UDP-N-acetylglucosamine kinase from Bacillota is a bacterial enzyme that phosphorylates a nucleotide sugar. The site modeled here was mostly helical, with a few loops, and the binder was a 125-residue nanobody.

The target sequence, possibly one domain of the protein: MKKTLILVAGMPGAGKTRFANYLSEKLQISLICKDKLKEIIWDKVHYDTTERTESKIYAGLAYDLSFYFCEMLMSTGQSIIFESNFTNAGVDIFQPMVQKYGYKVITVLFDGDSQVIHRRFVERDVTSERHPGLVSNDFFDDFEVFKKAAQNCGSFKYGDVMIYVDSTDYSKISYDDLIEKILSHK

The starting nanobody: QVQLQESGGGLVQAGGSLRLSCAASGRTLSNYIVGWFRQAPGKEREFVAAIGRTGVYTKYVDSVKGRFTISRDNSKNTVYLEMNSLKPEDTAVYYCGAIYYLDNLEFGEDEVDYWGQGTQVTVSS

This is the structural model for those sequences.
């Protein structure tokens, strides 16, 4: 796959991270996962994730590092998987890179019934299975706050190709069919 | 950490034009999404326009589309709001706000990390 940026996007709890990891392993393409960078930063800094101003600074740092790595991979012509909760405002940094290095962009957008996905997201946070650096201070326990964020993520529109994934029911998703669809656009 | 100063406000006749500037000191604006907001007397502050870190992405409230243009010059550490065809309804204090962005939320004043002091725009009929 030549000079391709694959964005794996969608609301929190929509299952994009699991797919991004599968895709990376299957295609042997480097994965930039913004949440992994947040974990690394938190493990060293131990900032208060419930304090919005401080948490936002370190989340922003994780994004900036992600873009740095993305551009470095582009400078060597490597294909890239970049997984995050992308928003239209947040991706304008990609356009100069994509143009400069001549990349094709394929976006895989994970969406679905926001109530179902919210319940899934909240249940994961309560189980203490999430890394402490990923505990959100965005008040996503409140469904109306989550719903607004989900609508913003669901309106994300960027790239030469958009592939939409309904992740309401995980059992209806074939990862291999998604990969075949991605490869058909190479 | 970033300090913002608006300029370019004033009194103008309806149909006239103004150019607002938002200049930063302390740190560069190139790491920030910048928004313009306005507050009319007795009203809540409302979103007007925003521009992404590179200037590729812009967004406008519907009431100003086609009349206002947001732009940025990162080499001058400045964001501009060109306001044309001004109406009395545009009268407000205009604030710029810097957002150190990487949030899945849309633009809102709760997301603004640093505010300017504001500049008055008055449009007479």
């Amino acid at each position: 796959m030549k000079k391709t940026l694959i964005l794996v996007a969608g609301m929190p709890g929509a299952g994009k991270t699991r797919f991004a990891n599968y895709l990376s392993e299957k295609l042997q393409i480097s994965l930039i996962c913004k949440d992994k960078l947040k974990e690394i930063i938190w493990d060293k800094v131990h900032y208060d994730t419930t304090e919005r101003t401080e948490s936002k600074i370190y989340a922003g740092l994780a994004y900036d590092l992600s873009f740095y790595f993305c551009e470095m991979l582009m400078s060597t012509g490597q294909s890239i998987i970049f997984e995050s909760n992308f928003t239209n405002a947040g991706v304008d940094i990609f356009q100069p890179m994509v143009q400069k290095y001549g990349y094709k962009v394929i976006t895989v957008l994970f969406d679905g019934d926001s109530q179902v996905i919210h319940r899934r997201f909240v249940e994961r946070d309560v189980t203490s299975e999430r890394h402490p650096g990923l505990v959100s201070n965005d008040f996503f326990d409140d469904f109306e706050v989550f719903k607004k964020a989900a609508q913003n993520c669901g309106s994300f529109k960027y790239g030469d190709v958009m592939i939409y994934v309904d992740s309401t029911d995980y059992s209806k998703i074939s990862y291999d069919d998604l990969i075949e669809k991605i490869l058909s656009h190479k | 950490q970033v300090q913002l100063q608006e300029s370019g406000g004033g009194l103008v006749q309806a149909g006239g034009s103004l150019r607002l500037s938002c200049a930063a000191s302390g740190r560069t604006l190139s790491n920030y999404i910048v928004g313009w907001f306005r507050q009319a007397p007795g009203k809540e502050r409302e979103f007007v326009a925003a521009i992404g870190r590179t200037g590729v992405y812009t967004k406008y409230v519907d009431s100003v589309k086609g009349r206002f243009t947001i732009s940025r010059d990162n080499s001058k550490n400045t964001v501009y709001l060109e306001m044309n065809s001004l109406k009395p309804e545009d009268t407000a204090v205009y604030y710029c706000g810097a957002i150190y962005y990487l949030d899945n939320l849309e633009f809102g004043e709760d997301e603004v990390d640093y505010w300017g002091q504001g500049t008055q725009v008055t449009v007479s009929s």

All structures and effects on binding were computed, and none was tested experimentally. Residues are numbered sequentially along each chain, without an antibody numbering scheme.

At the start, the binder's CDR2 loop gathered around target D92, while its R53 formed a salt bridge with target D64. CDR3 stretched from the target's basic R52 and K56 across to N85, F140 and N152.

The first variant, G55N/L102R, changed a CDR2 glycine that grazed target D92 and a CDR3 leucine with no steady partner. The resulting binder was predicted to engage the target less tightly than the start. It could not be placed reliably on the target, so the cause stayed unclear.

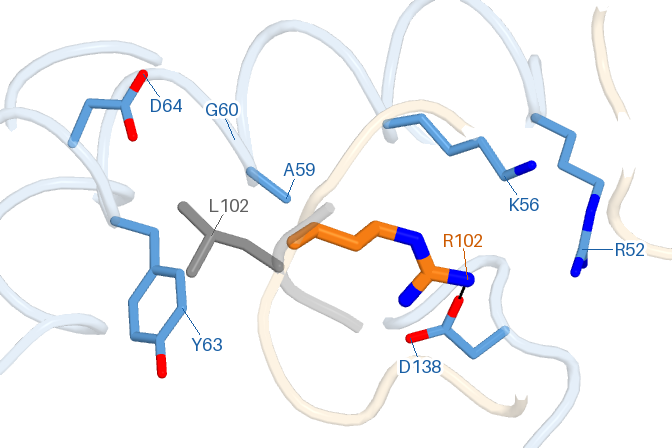
L102R near target K56, Y63 and D64, with the old side chain gray, the new one orange and target residues blue. The close-ups each come from a single predicted structure, whose polar contacts are dashed; a bond that most other predictions lack is treated as absent in the text.

Y57R/L102I/F107V/D113W changed that leucine along with Y57, which lay against target N88, A89 and D92, F107, which met A89, and D113, which paired with K56. In the predictions it fell far short of the start and had no dependable pose. Losing aromatic packing and a salt bridge together may have been too costly.

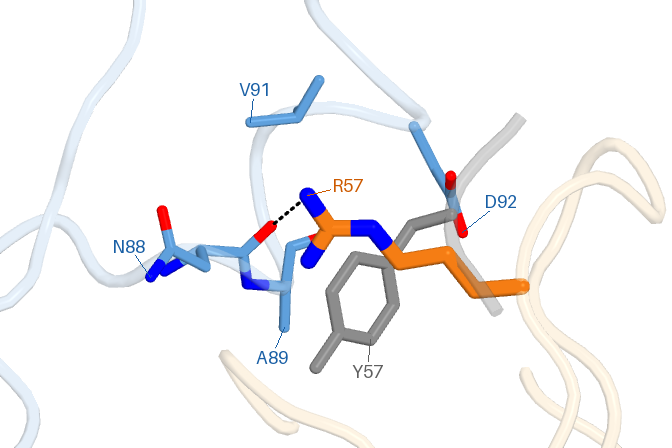
Y57R beside target N88, A89 and D92.

L102G/E111L removed the leucine side chain and replaced a glutamate that formed salt bridges with target R52 and K56. This yielded a binder expected to grip less firmly than the start. L111 kept the backbone hydrogen bond to K56, and G102 only brushed target Y63. The lost charge pairing was a plausible cause, though glycine may also have loosened the loop.

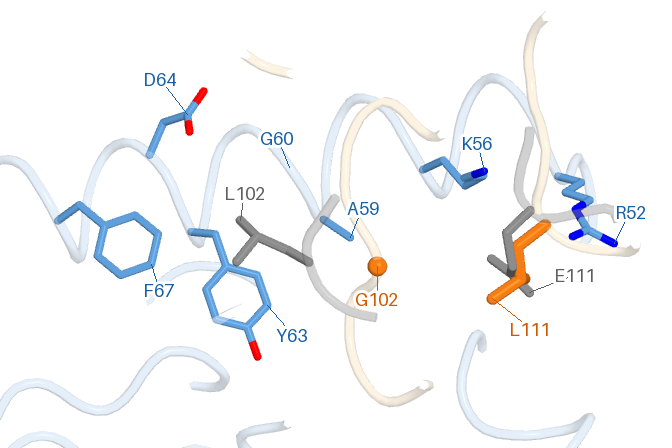
E111L and L102G with target R52, K56 and Y63.

In T54R/Y57R/L102G/E106R, the same glycine came with arginines in place of Y57, E106 (at the edge of target N152) and T54, which hydrogen-bonded to target D92 and nestled against I93 and P96. Predicted affinity dropped sharply, and no clear binding mode emerged. Arginine might seem a good partner for D92, but it probably could not reproduce the close fit there.

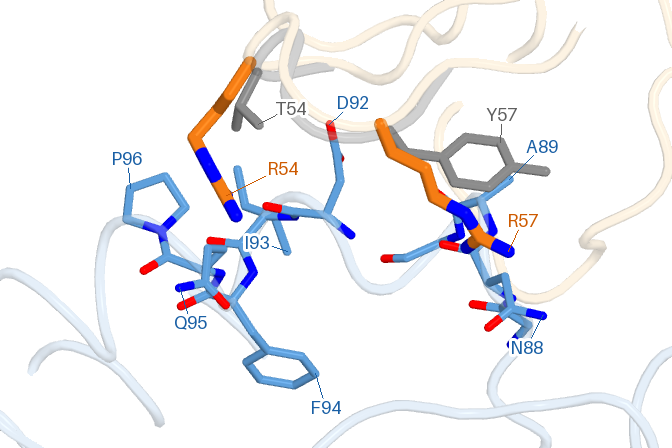
T54R and Y57R, laid onto the earlier design's pose, near target D92, I93 and P96.

G55L/I99L/Y101P/L105F altered light contacts from G55 to target D92, I99 to K56, and Y101 to G60 and Y63, as well as L105, whose backbone bonded to N152. The modeled binder engaged far less tightly than the start, and its position was uncertain. Removing a glycine and adding a proline could have distorted the loops.

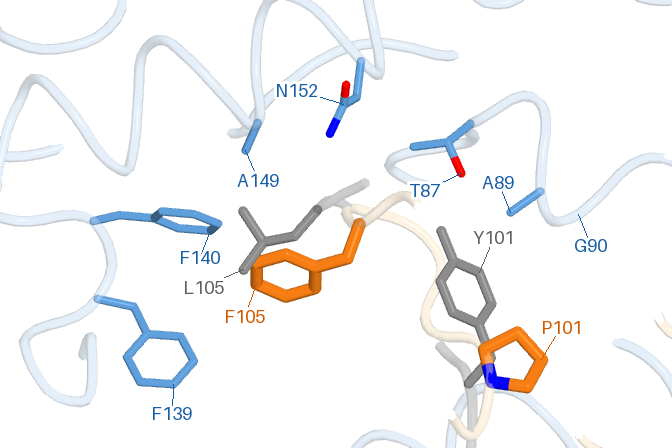
Y101P and L105F with target T87, F140 and N152.

Y101H/V112I changed the tyrosine that skimmed target G60 and Y63, plus a valine with no lasting contact. It was predicted to underperform the start. H101 settled against Y63 and I112 remained without a partner, so the contacts did not explain the loss.

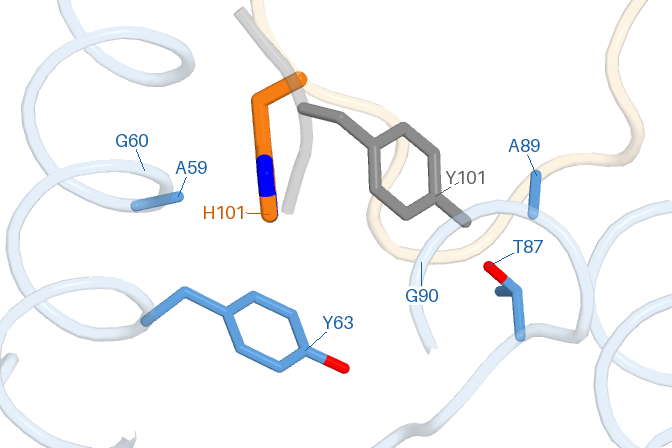
Y101H beside target G60 and Y63.

I33V/L102F shortened a CDR1 residue that grazed target A89 and put a ring on the unengaged position 102. The computed grip was weaker than the start's. No trustworthy pose was available to show why.

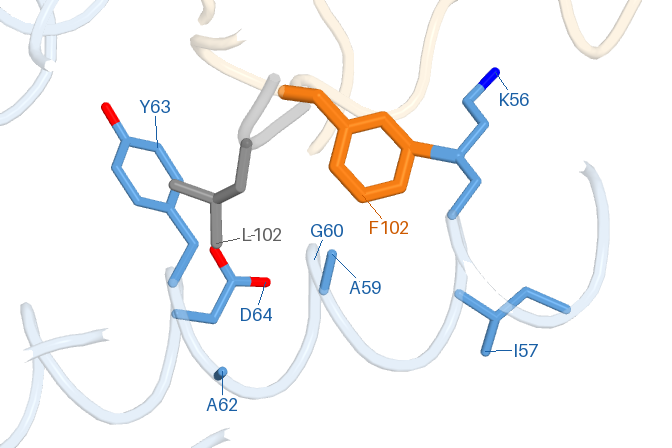
L102F near target K56, G60 and Y63.

L105I/V112A changed the leucine bonded through its backbone to target N152 and trimmed the unpartnered valine. Predicted affinity was about level, and the start remained the best design so far. I105 made its backbone bond to target T87 instead. New packing against target P96, K56 and Y63 may have offset packing lost at N88 and N85.

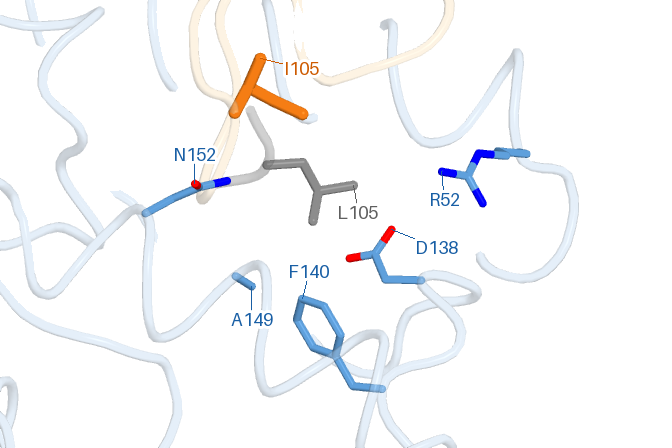
L105I near target F140, A149 and N152.

T54R/L102Y/V112Y/D113E replaced the threonine at target D92, put tyrosines at two unengaged positions and lengthened the acid paired with target K56. This binder was predicted to engage much less tightly than the start and found no convincing placement. Both variants carrying T54R fared badly, which cast suspicion on that change without isolating it.

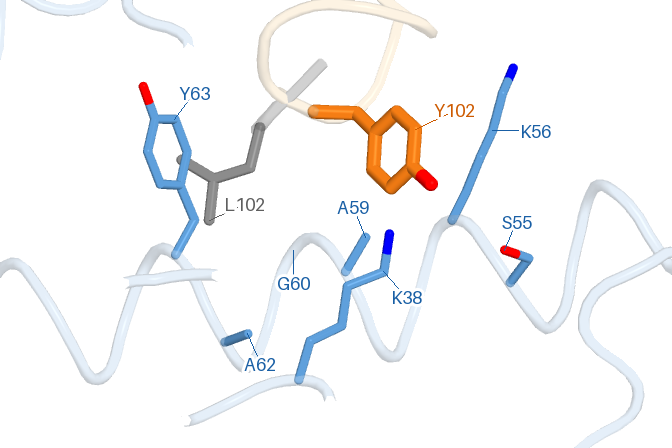
L102Y near target K38, K56 and Y63.

Y101R/L102G/N104V/E111L combined the earlier L102G/E111L pair with changes to Y101, near target Y63, and N104, which rested against target N85 and F140 and made a backbone bond to N152. It underperformed the start by a wide predicted margin. Its pose was unresolved, but the larger loss suggested that the added changes compounded the damage.

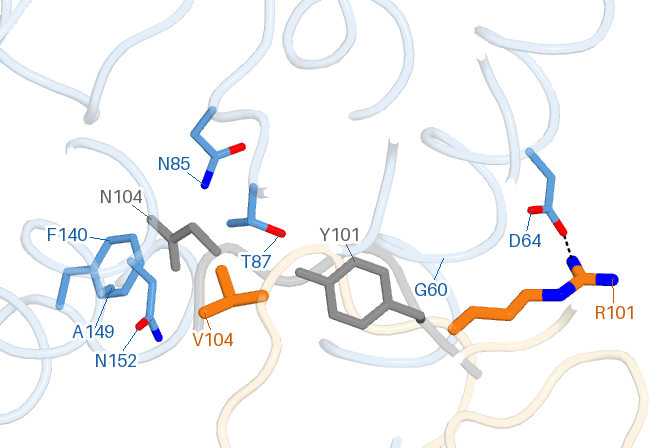
N104V and Y101R with target D64, N85, F140 and N152.

D103E/N104F lengthened an aspartate that sat near the like charge of target D138 and replaced the asparagine against N85 and F140. It yielded a binder predicted to grip more firmly, which became the best design so far. E103 formed a salt bridge with target K38 and a backbone hydrogen bond to N85. F104 kept the asparagine's contacts and added target M11, P12 and A149. The longer acid probably reached a better charge partner while the ring covered a nonpolar patch, although their contributions could not be separated.

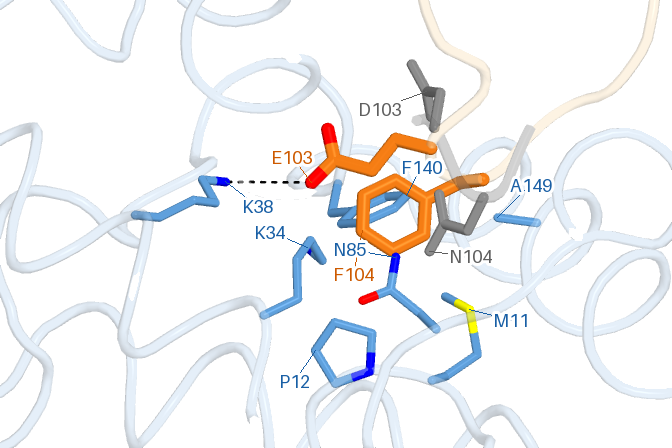
N104F and D103E among target M11, P12, K38 and F140.

On that background came V56Y/I99V/L102I/E106D. V56 had touched target Q95 and made a backbone bond to D92, I99 had grazed K56, L102 had skimmed T87 and A89, and E106 had bonded to the backbone of N88. Predicted affinity rose, and all four changes were carried into the new best design so far. Y56 kept the backbone bond and spread across target D92, Q95 and Y158, while the other three made only glancing contact. The broader ring was the most visible explanation, though it was never tested alone.

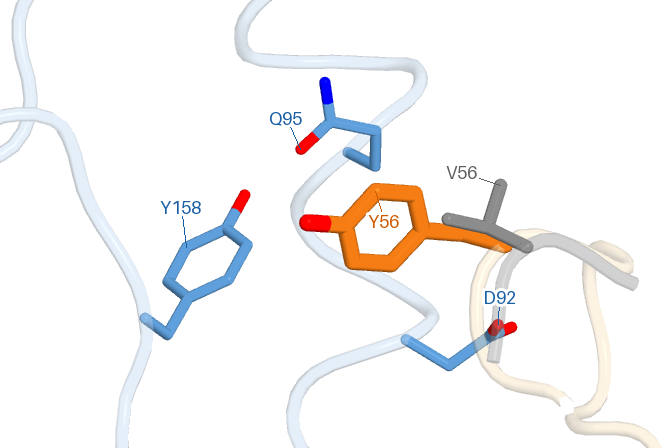
V56Y with target D92, Q95 and Y158.

E103D/F104N restored two original residues, replacing the glutamate now paired with target K34 and K38 and the ring against M11, P12, N85 and F140. The binder was predicted to engage less tightly than the best design so far. D103 kept only the K34 bridge, and N104 hydrogen-bonded to N85 but no longer reached M11 or P12. This supported the value of the longer acid and the ring as a pair.

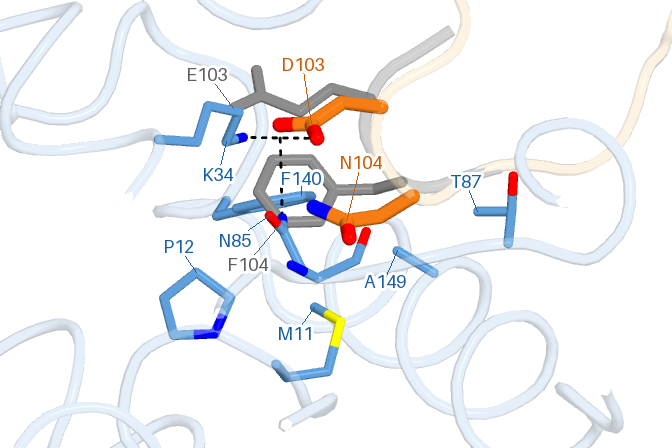
F104N and E103D with target M11, P12, K34 and N85.

I33N/Y56P changed the isoleucine at the fringe of target A89 and the tyrosine lying across D92, Q95 and Y158. The expected grip was far weaker than that of the best design so far, with no reliable pose. Proline lacks both an aromatic face and a backbone NH, so it may have disrupted the hold on D92.

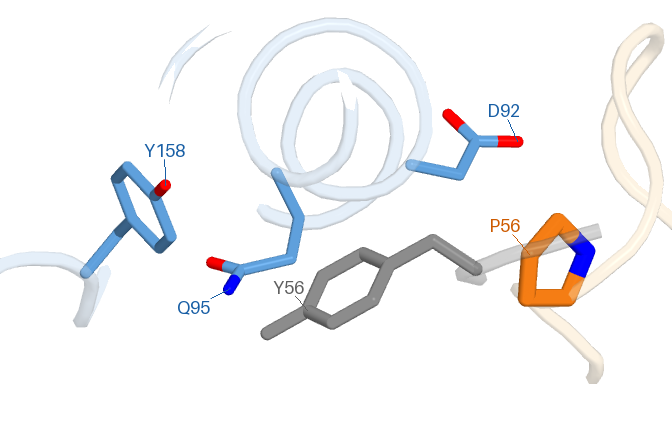
Y56P with target D92, Q95 and Y158.

R53V/Y57H/L105S/D113M replaced the salt-bridge partners of target D64 and K56, the tyrosine over N88, A89 and D92, and the leucine now against K148 and A149. In the predictions it fell far below the best design so far. V53 and H57 held only D92, S105 made a backbone bond to target T87, and M113 lay against K56 and I57 without charge pairing. The combined loss of salt bridges and packing was the likely cause.

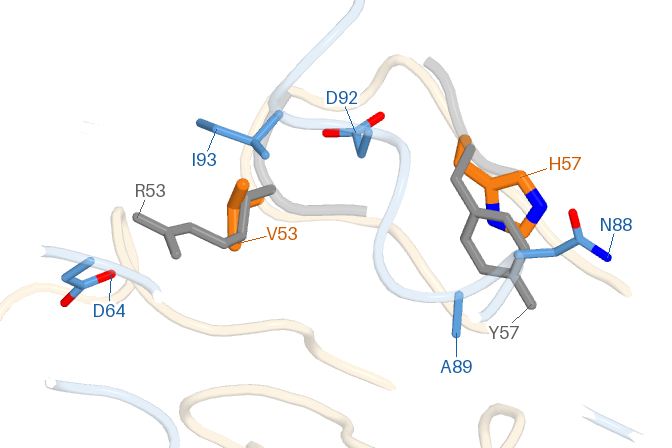
Y57H and R53V with target D64, N88, A89 and D92.

The best design overall was V56Y/I99V/L102I/D103E/N104F/E106D. It was predicted to bind far better than the start, with moderate confidence in the modeled interface.

Its sequence: QVQLQESGGGLVQAGGSLRLSCAASGRTLSNYIVGWFRQAPGKEREFVAAIGRTGYYTKYVDSVKGRFTISRDNSKNTVYLEMNSLKPEDTAVYYCGAVYYIEFLDFGEDEVDYWGQGTQVTVSS

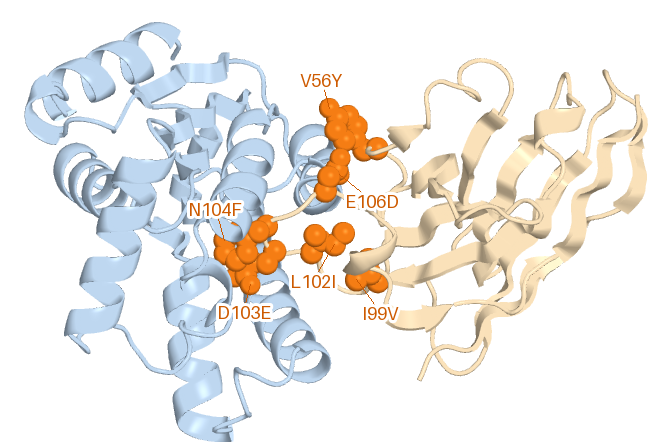
The final complex, with the target pale blue, the binder pale orange and side chains that differ from the start as orange spheres.

For this target, the predictions favored a CDR2 fitted closely around D92, with a small hydrogen-bonding threonine at binder position 54, tyrosines at 56 and 57, and arginine at 53 to pair with target D64. In CDR3, the favored design kept Y100 and Y101 along the target helix around G60. It placed a long acid at 103 toward target K34 and K38, an aromatic ring at 104 against M11, P12 and F140, and an aliphatic side chain at 105 by K148 and A149. Acids at binder positions 111 and 113 matched target R52 and K56.

Because changes always came in groups, the cautions are tentative. The predictions argued against neutralizing those salt bridges, putting arginine at 54 or 57, and introducing proline at 56 or 101.